Our starting design is a nanobody that rests its CDR2 and CDR3 loops against a bacterial protein of the pyridoxamine 5'-phosphate oxidase family.

The target sequence: MAEFFDKIEDKHQRFIEEQPMFFIATACADGRVNLSPKGMDTFKVLSPNRFVYLDLTGSGNETAAHIKKDGRVTVMFNSYTRNPLILRLYGQGHVIRPGHLEFDELSSNFIERSGTRQFISVDVESVQTSCGYAVPLMEISGERDTLEKWATTKGKDGLKEYKKIKNSQSIDGFDTGLNDE

The starting nanobody: DVQLVESGGGLVQAGGSLRVSCAASGRSLDNYAMGWFRQAPGKEREFVAAISSSSGSTYYADSVKGRFTISRDSAKNTVYLQMNSLKPEDTAVYYCAAGLTSRVWRLRQGSSYIYWGQGTQVTVSS

Backbone model:
């Protein structure tokens, strides 16, 4: 059973807020499909047709490369509780970095983190719900602080160097736009 | 920065009602999740109620569910806690808090809130 909506409705927003993590997928015509799990309270719905997530510095920057080259984004949330549901958000992505006019405004929606790299903003074109009857029940036991500690240890200069070395291209060699002026 | 000032506390008989308010200055509360916490003498501070910044959904501790109502007035930049059917065990200092979390489980955790008021005393006599 699949149902489609033109926008994020209140019931979808409530479901999103209940989930401890989400998955983001991107692709281009060439190269690999990207799929990433995300957590750490980084997702915010800005309007029924727009969401943003805080994209923290990590080992890869595939999402940015795919957005630059193609633009399609899918985000998935799924229930782990007795009320099954899979929620998918489809849209076009935009990368927002320090220096962009919106960056400071978007930053005000999130707790400041030393590992902040960029925001991924998505204009939502379609919302889908499906059953999720096969997803097992799970209970969150805690949140990791490993990424925040890593970013703190790296420091501002270390993170800048890390991003230049590791985050400038995708694993397929596509430009992420990280060093564009 | 956000400054939060609670008001409306006082003495009330068991079974009575009281509304406490949390007025904010400095910035609009519209982007913040808002919470009420309480602390009785000699006890740990505990969660009472929260209202989500995004959906406007409300959440309550089991001990107050059905008796207390949190609400937001964006025009007055104020959050309210309506407390009905008060019991002596509701006696505490009530604190208003503001945070940026959008996750339901984080709404119940004091560590998720950035700004705190100084508190208002609520005393329920038997």
């Amino acid at each position: 059973m699949a149902e489609f909506f033109d926008k994020i409705e209140d019931k979808h927003q409530r479901f999103i807020e209940e989930q401890p993590m989400f998955f983001i997928a991107t692709a281009c015509a060439d190269g690999r499909v990207n799929l990433s799990p995300k957590g750490m309270d980084t997702f915010k719905v800005l309007s029924p047709n727009r969401f943003v997530y805080l994209d923290l510095t990590g080992s890869g920057n595939e999402t940015a490369a795919h957005i630059k080259k193609d633009g399609r984004v899918t985000v998935m949330f799924n229930s782990y509780t007795r009320n099954p549901l899979i929620l998918r958000l489809y849209g076009q992505g935009h990368v927002i970095r320090p220096g962009h006019l919106e960056f400071d405004e978007l930053s005000s929606n999130f707790i400041e983190r030393s590992g902040t790299r960029q925001f991924i903003s998505v204009d939502v074109e379609s919302v889908q719900t499906s059953c999720g009857y096969a997803v097992p029940l799970m209970e969150i036991s805690g949140e990791r602080d490993t990424l925040e500690k890593w970013a703190t240890t790296k420091g501002k200069d270390g993170l800048k160097e890390y991003k230049k070395i590791k985050n400038s291209q995708s694993i397929d060699g596509f430009d992420t736009g990280l060093n564009d002026e | 920065d956000v400054q939060l000032v609670e008001s409306g506390g006082g003495l009330v008989q068991a079974g009575g009602s009281l509304r406490v308010s949390c007025a904010a200055s400095g910035r609009s509360l519209d982007n913040y999740a808002m919470g009420w916490f309480r602390q009785a003498p000699g006890k740990e501070r505990e969660f009472v109620a929260a209202i989500s910044s995004s959906s406007g959904s409300t959440y309550y501790a089991d001990s107050v569910k059905g008796r207390f109502t949190i609400s937001r007035d964006s025009a007055k930049n104020t959050v309210y806690l309506q407390m009905n059917s008060l019991k002596p065990e509701d006696t505490a200092v009530y604190y208003c808090a503001a945070g940026l979390t959008s996750r339901v489980w984080r709404l119940r955790q004091g560590s998720s809130y950035i700004y705190w008021g100084q508190g208002t005393q609520v005393t329920v006599s038997s």

Nothing here is measured: the structures are predictions, and every outcome is computed from them. Residues are numbered sequentially along each chain, not by an antibody scheme.

In CDR2, the binder's S52 and S55 hydrogen bond to target E17, and S53 to target K44. In CDR3, L100 lies against target N109, F110 and I111, while T101, S102, R103 and R106 gather around the target's acidic D41. Binder V104 meets target E17 and E18, and W105 meets target P20 and E143. All changes are to the binder, each made on the current lead, the best design so far.

Trial 1, V104F, is inferior by the score. The backbone hydrogen bond to target E17 survives, but phenylalanine packs only against E18, where valine covered both glutamates. The ring probably fits this helix surface less well.

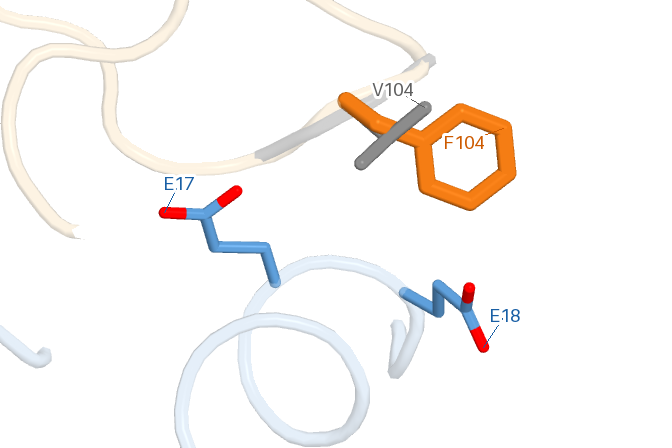
V104F beside target E17 and E18, with the old side chain gray, the new one orange and target residues blue. Here and below, any dashes link polar atoms that lie close in one sampled model; the text goes by what most predictions agree on, which may be fewer bonds.

Trial 2, S53Y, scores about level with the start and is not kept. Tyrosine trades serine's hydrogen bond to target K44 for packing, and bonds to the V45 backbone. Nearby, binder S54 gains a bond to target Q13 while S55 loses its backbone bond to E17, so gains and losses may cancel.

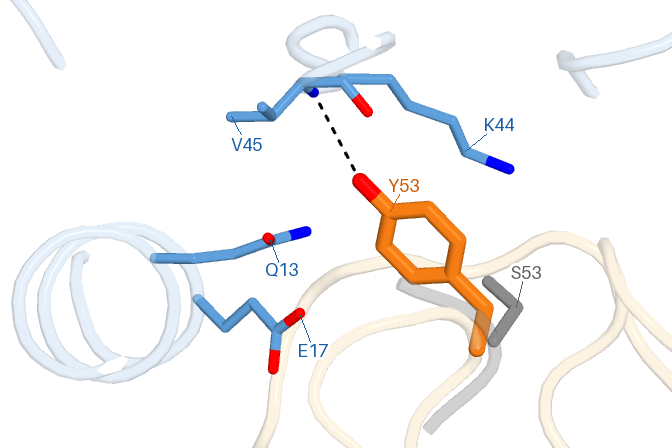
S53Y among target Q13, E17, K44 and V45.

Trial 3, L100H, is far inferior by the score. Leucine lay against target N109, F110 and I111; with histidine, the nanobody cannot be placed reliably. A polar ring plausibly suits this largely hydrophobic patch poorly.

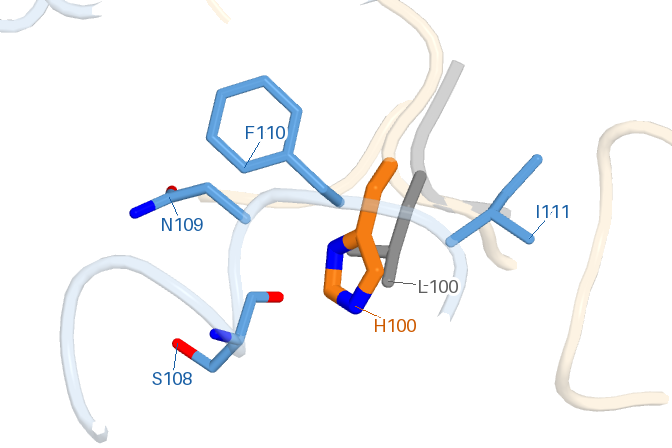
L100H near target S108, N109, F110 and I111.

In trial 4, W105Y is superior by the score and becomes the current lead. Tyrosine keeps tryptophan's packing against target P20 and E143 and its hydrogen bond to E143, and also reaches I140. The smaller ring seems to settle better between these loops.

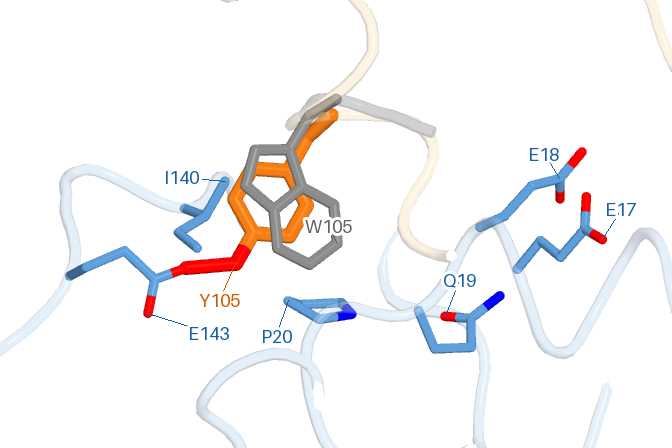
W105Y with target P20, I140 and E143.

Trial 5, R106H, is inferior to that new lead. Histidine touches target D41 and E143 but gives up arginine's salt bridge to D41, as one might expect of a shorter, mostly neutral side chain. Binder R103 also loses its own bridge and its bonds to the target backbone at I16 and F43.

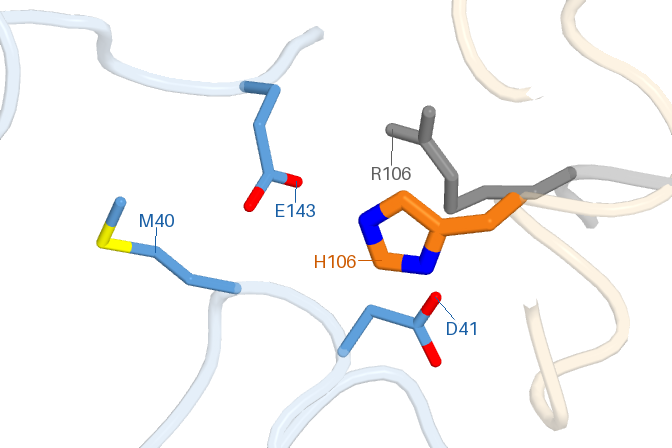
R106H next to target M40, D41 and E143.

Trial 6, S54R, leaves the score essentially unchanged, and the lead stands. Serine only grazed target Q13 and E17, whereas arginine lies along Q13 and bonds to the V45 backbone. The added contacts bring no clear benefit.

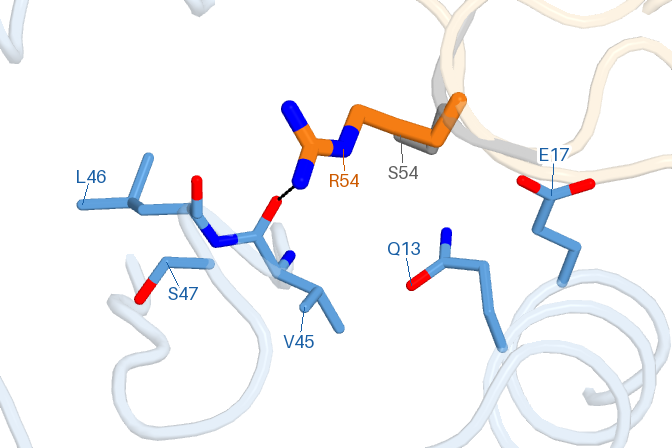
S54R near target Q13, E17, V45, L46 and S47.

Trial 7 combines S53Y/S54R, which is far superior by the score and becomes the current lead. Both serines made only glancing contact in the previous lead. Now Y53 packs against target E17 and K44 and hydrogen bonds to Q13 and the V45 backbone, while R54 spans target Q13, V45 and S47 and bonds to the L46 backbone. Neither change helped alone, though S53Y was tried before W105Y. Together they appear to fill the space between the target's helix and strand.

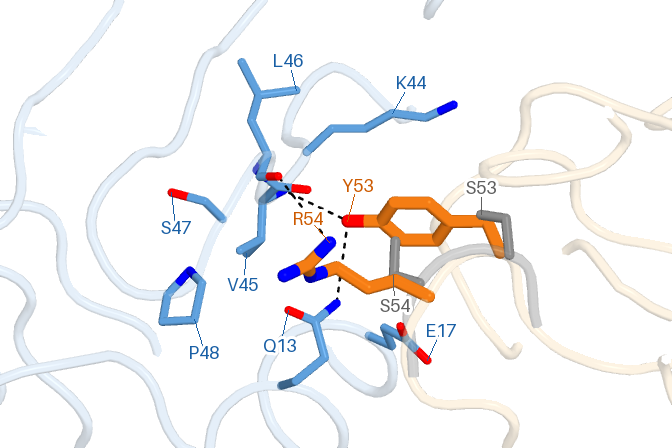
S53Y/S54R amid target Q13, E17 and K44 through P48.

Trial 8, R27T/Y53W, is inferior by a wide margin. Tryptophan holds none of tyrosine's contacts with target Q13, E17, K44 and V45, and threonine loses arginine's faint touch on S108. The bulkier ring, lacking a hydroxyl, is a likely culprit, but the two changes are not separated.

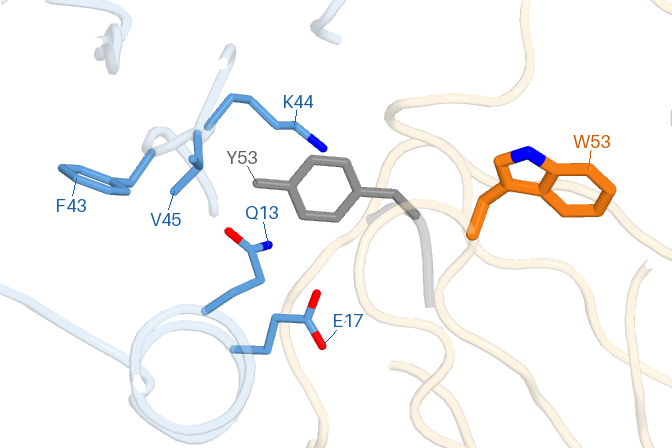
Y53W beside target Q13, E17, F43, K44 and V45.

In trial 9, R103L roughly ties with the current lead and is set aside. Leucine still rests on target D41 but forfeits the salt bridge and the bonds to the I16, Q19 and F43 backbone. Binder N31 gains a backbone bond to target K44. Arginine's polar network may be worth less than it looks, since burying a charge has a cost.

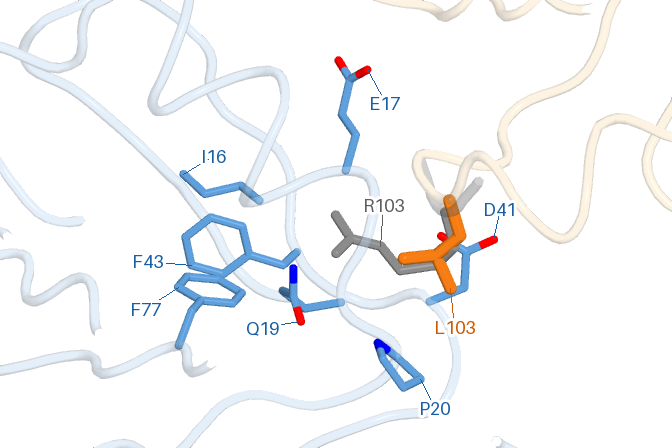
R103L among target I16, Q19, D41 and F43.

Trial 10, G99S/R103L/V104T/I114Q, is superior by the score, and all four changes carry forward. Threonine, shaped like valine, keeps the backbone pairing with target E17 and adds a hydrogen bond to that backbone, though packing against E18 goes. L103 again rests on target D41, S99 has no lasting contact, and Q114, like the isoleucine before it, only brushes target I111. The new bond is a tempting explanation, but no single change can take the credit.

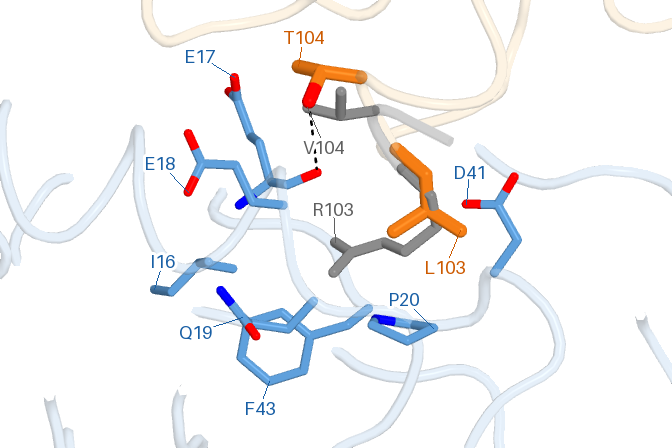
R103L/V104T with target E17, E18, Q19 and D41.

With R27N/L103R/Y105F/R106L, trial 11 is far inferior. In the current lead, R27 forms a salt bridge with target E105 and bonds to S108 and N109; asparagine loses all of this. Phenylalanine at binder position 105 keeps target P20 but loses I140 and, having no hydroxyl, the bond to E143. L106 makes little contact, much like R106 in this lead. The restored R103 bridges to target D41 and E143, evidently without making up the difference.

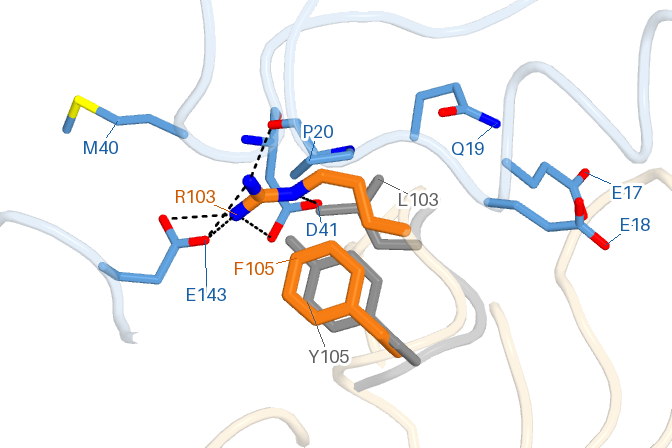
L103R/Y105F near target P20, M40, D41 and E143.

Trial 12, T104N/Q114I, is inferior by the score. Asparagine retains the backbone pairing with target E17 but exchanges threonine's extra bond there for one to E18. Position 114 loses its slight touch on target I111. A compact, branched residue may fit best at 104, though either change could be responsible.

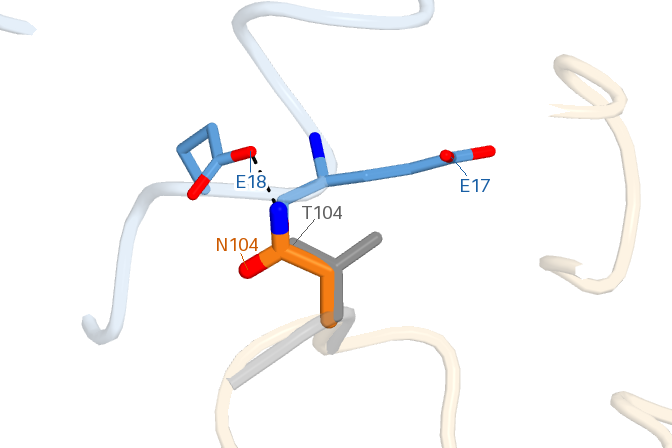
T104N beside target E17 and E18.

Trial 13 brings N31R/L100A/L103A/Y105N and is far inferior, with no trustworthy placement of the nanobody. The old residues touched target K44, N109 through I111, D41, P20, I140 and E143. Shrinking both leucines and the tyrosine probably removes too much packing, but we have no new contacts to check this against.

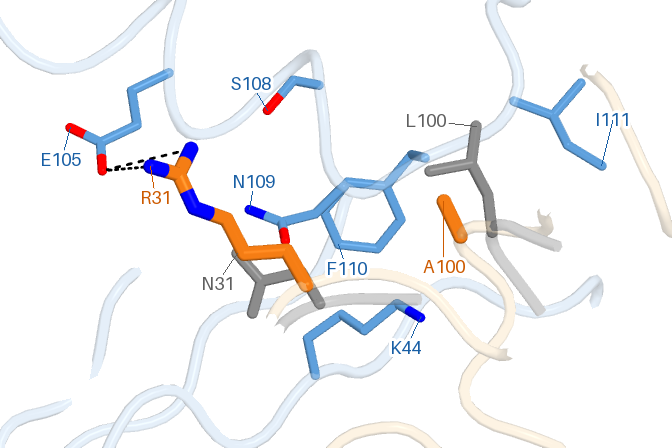
N31R/L100A near target K44, E105 and S108 through I111.

Trial 14, S55N/L100F/S102N/L103N, is also far inferior by the score, and the nanobody shifts on the target. F100 preserves leucine's contacts. However, N55 lets go of target Q13, R14 and E17, and N102 abandons serine's bonds to D41 and F43 to lie against E17. N103 likewise leaves target D41, for the E17 and Q19 backbone. The small serines may help hold the loops in register.

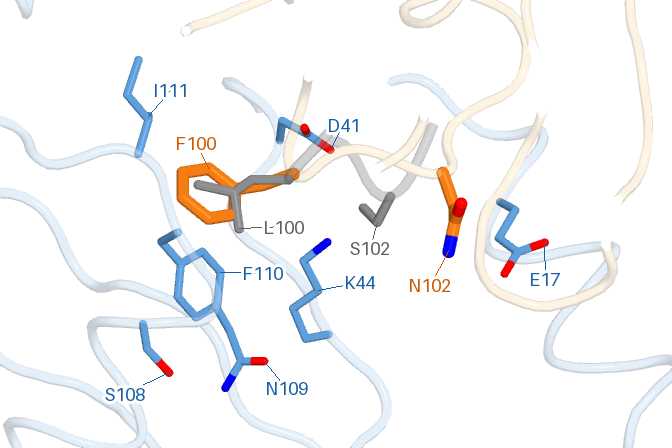
L100F/S102N with target E17, D41, K44 and S108 through I111.

In trial 15, R54P/Y105R is inferior to the current lead. Proline keeps target Q13 but no longer reaches V45 or S47, and the neighbouring binder Y53 loses its hold on Q13 and E17. R105 gains a salt bridge to target E143 while losing P20. The new charge pair apparently does not repay the lost contacts.

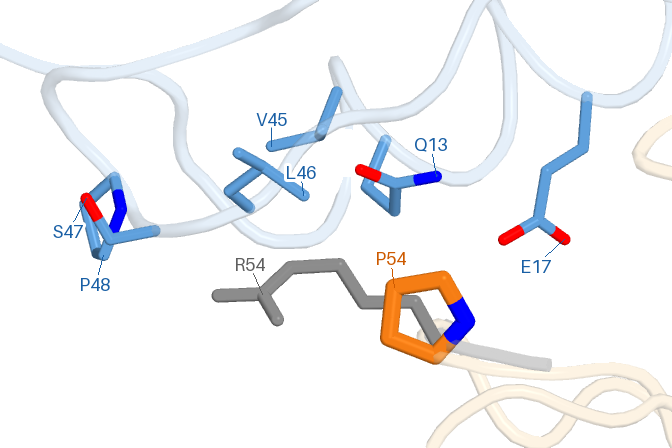
R54P beside target Q13, E17 and V45 through P48.

Trial 16, Y53L/L100F, is far inferior by the score. Leucine at 53 retains none of tyrosine's contacts, and binder R54 and S55 lose some of theirs. F100 again matches leucine's contacts with target K44 and N109 through I111. This points toward position 53, although phenylalanine at 100 is not tested alone.

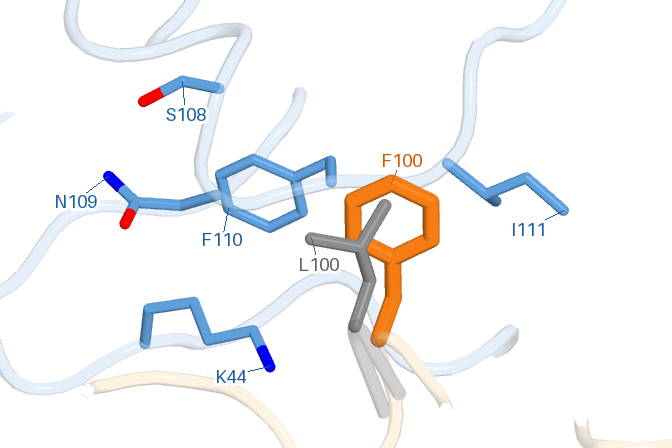
L100F next to target K44 and S108 through I111.

Trial 17, R54Y, is inferior by the score. Tyrosine packs against target Q13 and V45 but misses S47. Arginine makes no salt bridge here in the lead, so its advantage may lie in reach and flexibility.

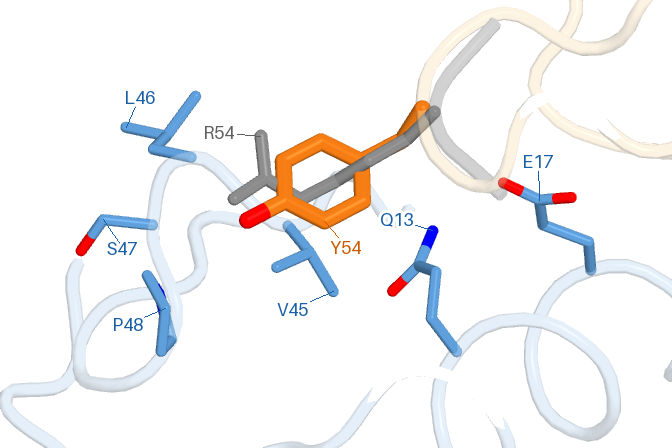
R54Y among target Q13, V45 and S47.

The best design overall is therefore that of trial 10, carrying S53Y/S54R/G99S/R103L/V104T/W105Y/I114Q. It is far superior to the start by the score, and its interface is predicted with confidence.

Its sequence: DVQLVESGGGLVQAGGSLRVSCAASGRSLDNYAMGWFRQAPGKEREFVAAISYRSGSTYYADSVKGRFTISRDSAKNTVYLQMNSLKPEDTAVYYCAASLTSLTYRLRQGSSYQYWGQGTQVTVSS

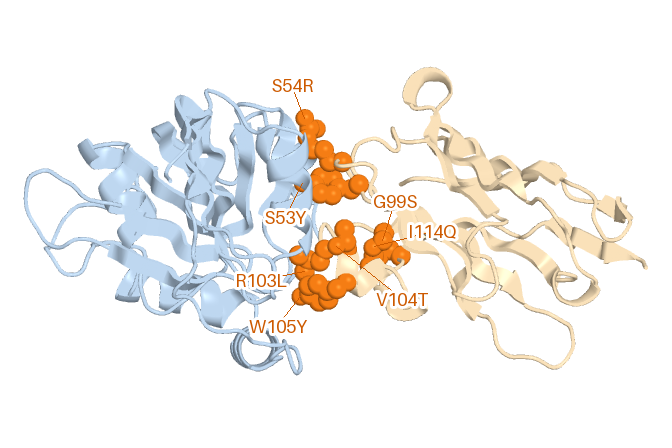
The final complex, with the target pale blue, the binder pale orange and side chains that differ from the start as orange spheres.

So what does this target want from a binder? In CDR2, the predictions favor Y53 and R54 together, spanning from target Q13 and E17 to the strand at K44 through S47, with serines at 52 and 55 bonding to E17. In CDR3, they favor leucine at 100 against target F110 and I111, small hydroxyl residues at 101 and 102 facing D41, a compact residue such as threonine at 104, and tyrosine at 105 to join packing on target P20 and I140 with a bond to E143. Position 103 accepts leucine or arginine, and binder R27 supplies a modelled salt bridge to target E105.

The predictions disfavor histidine at 100 or 106, phenylalanine at 104 and tyrosine at 54, along with combinations that remove Y53 or Y105 or enlarge S55 and S102. Added salt bridges do not rescue those combinations; on this surface, side-chain fit appears to matter more than extra charge.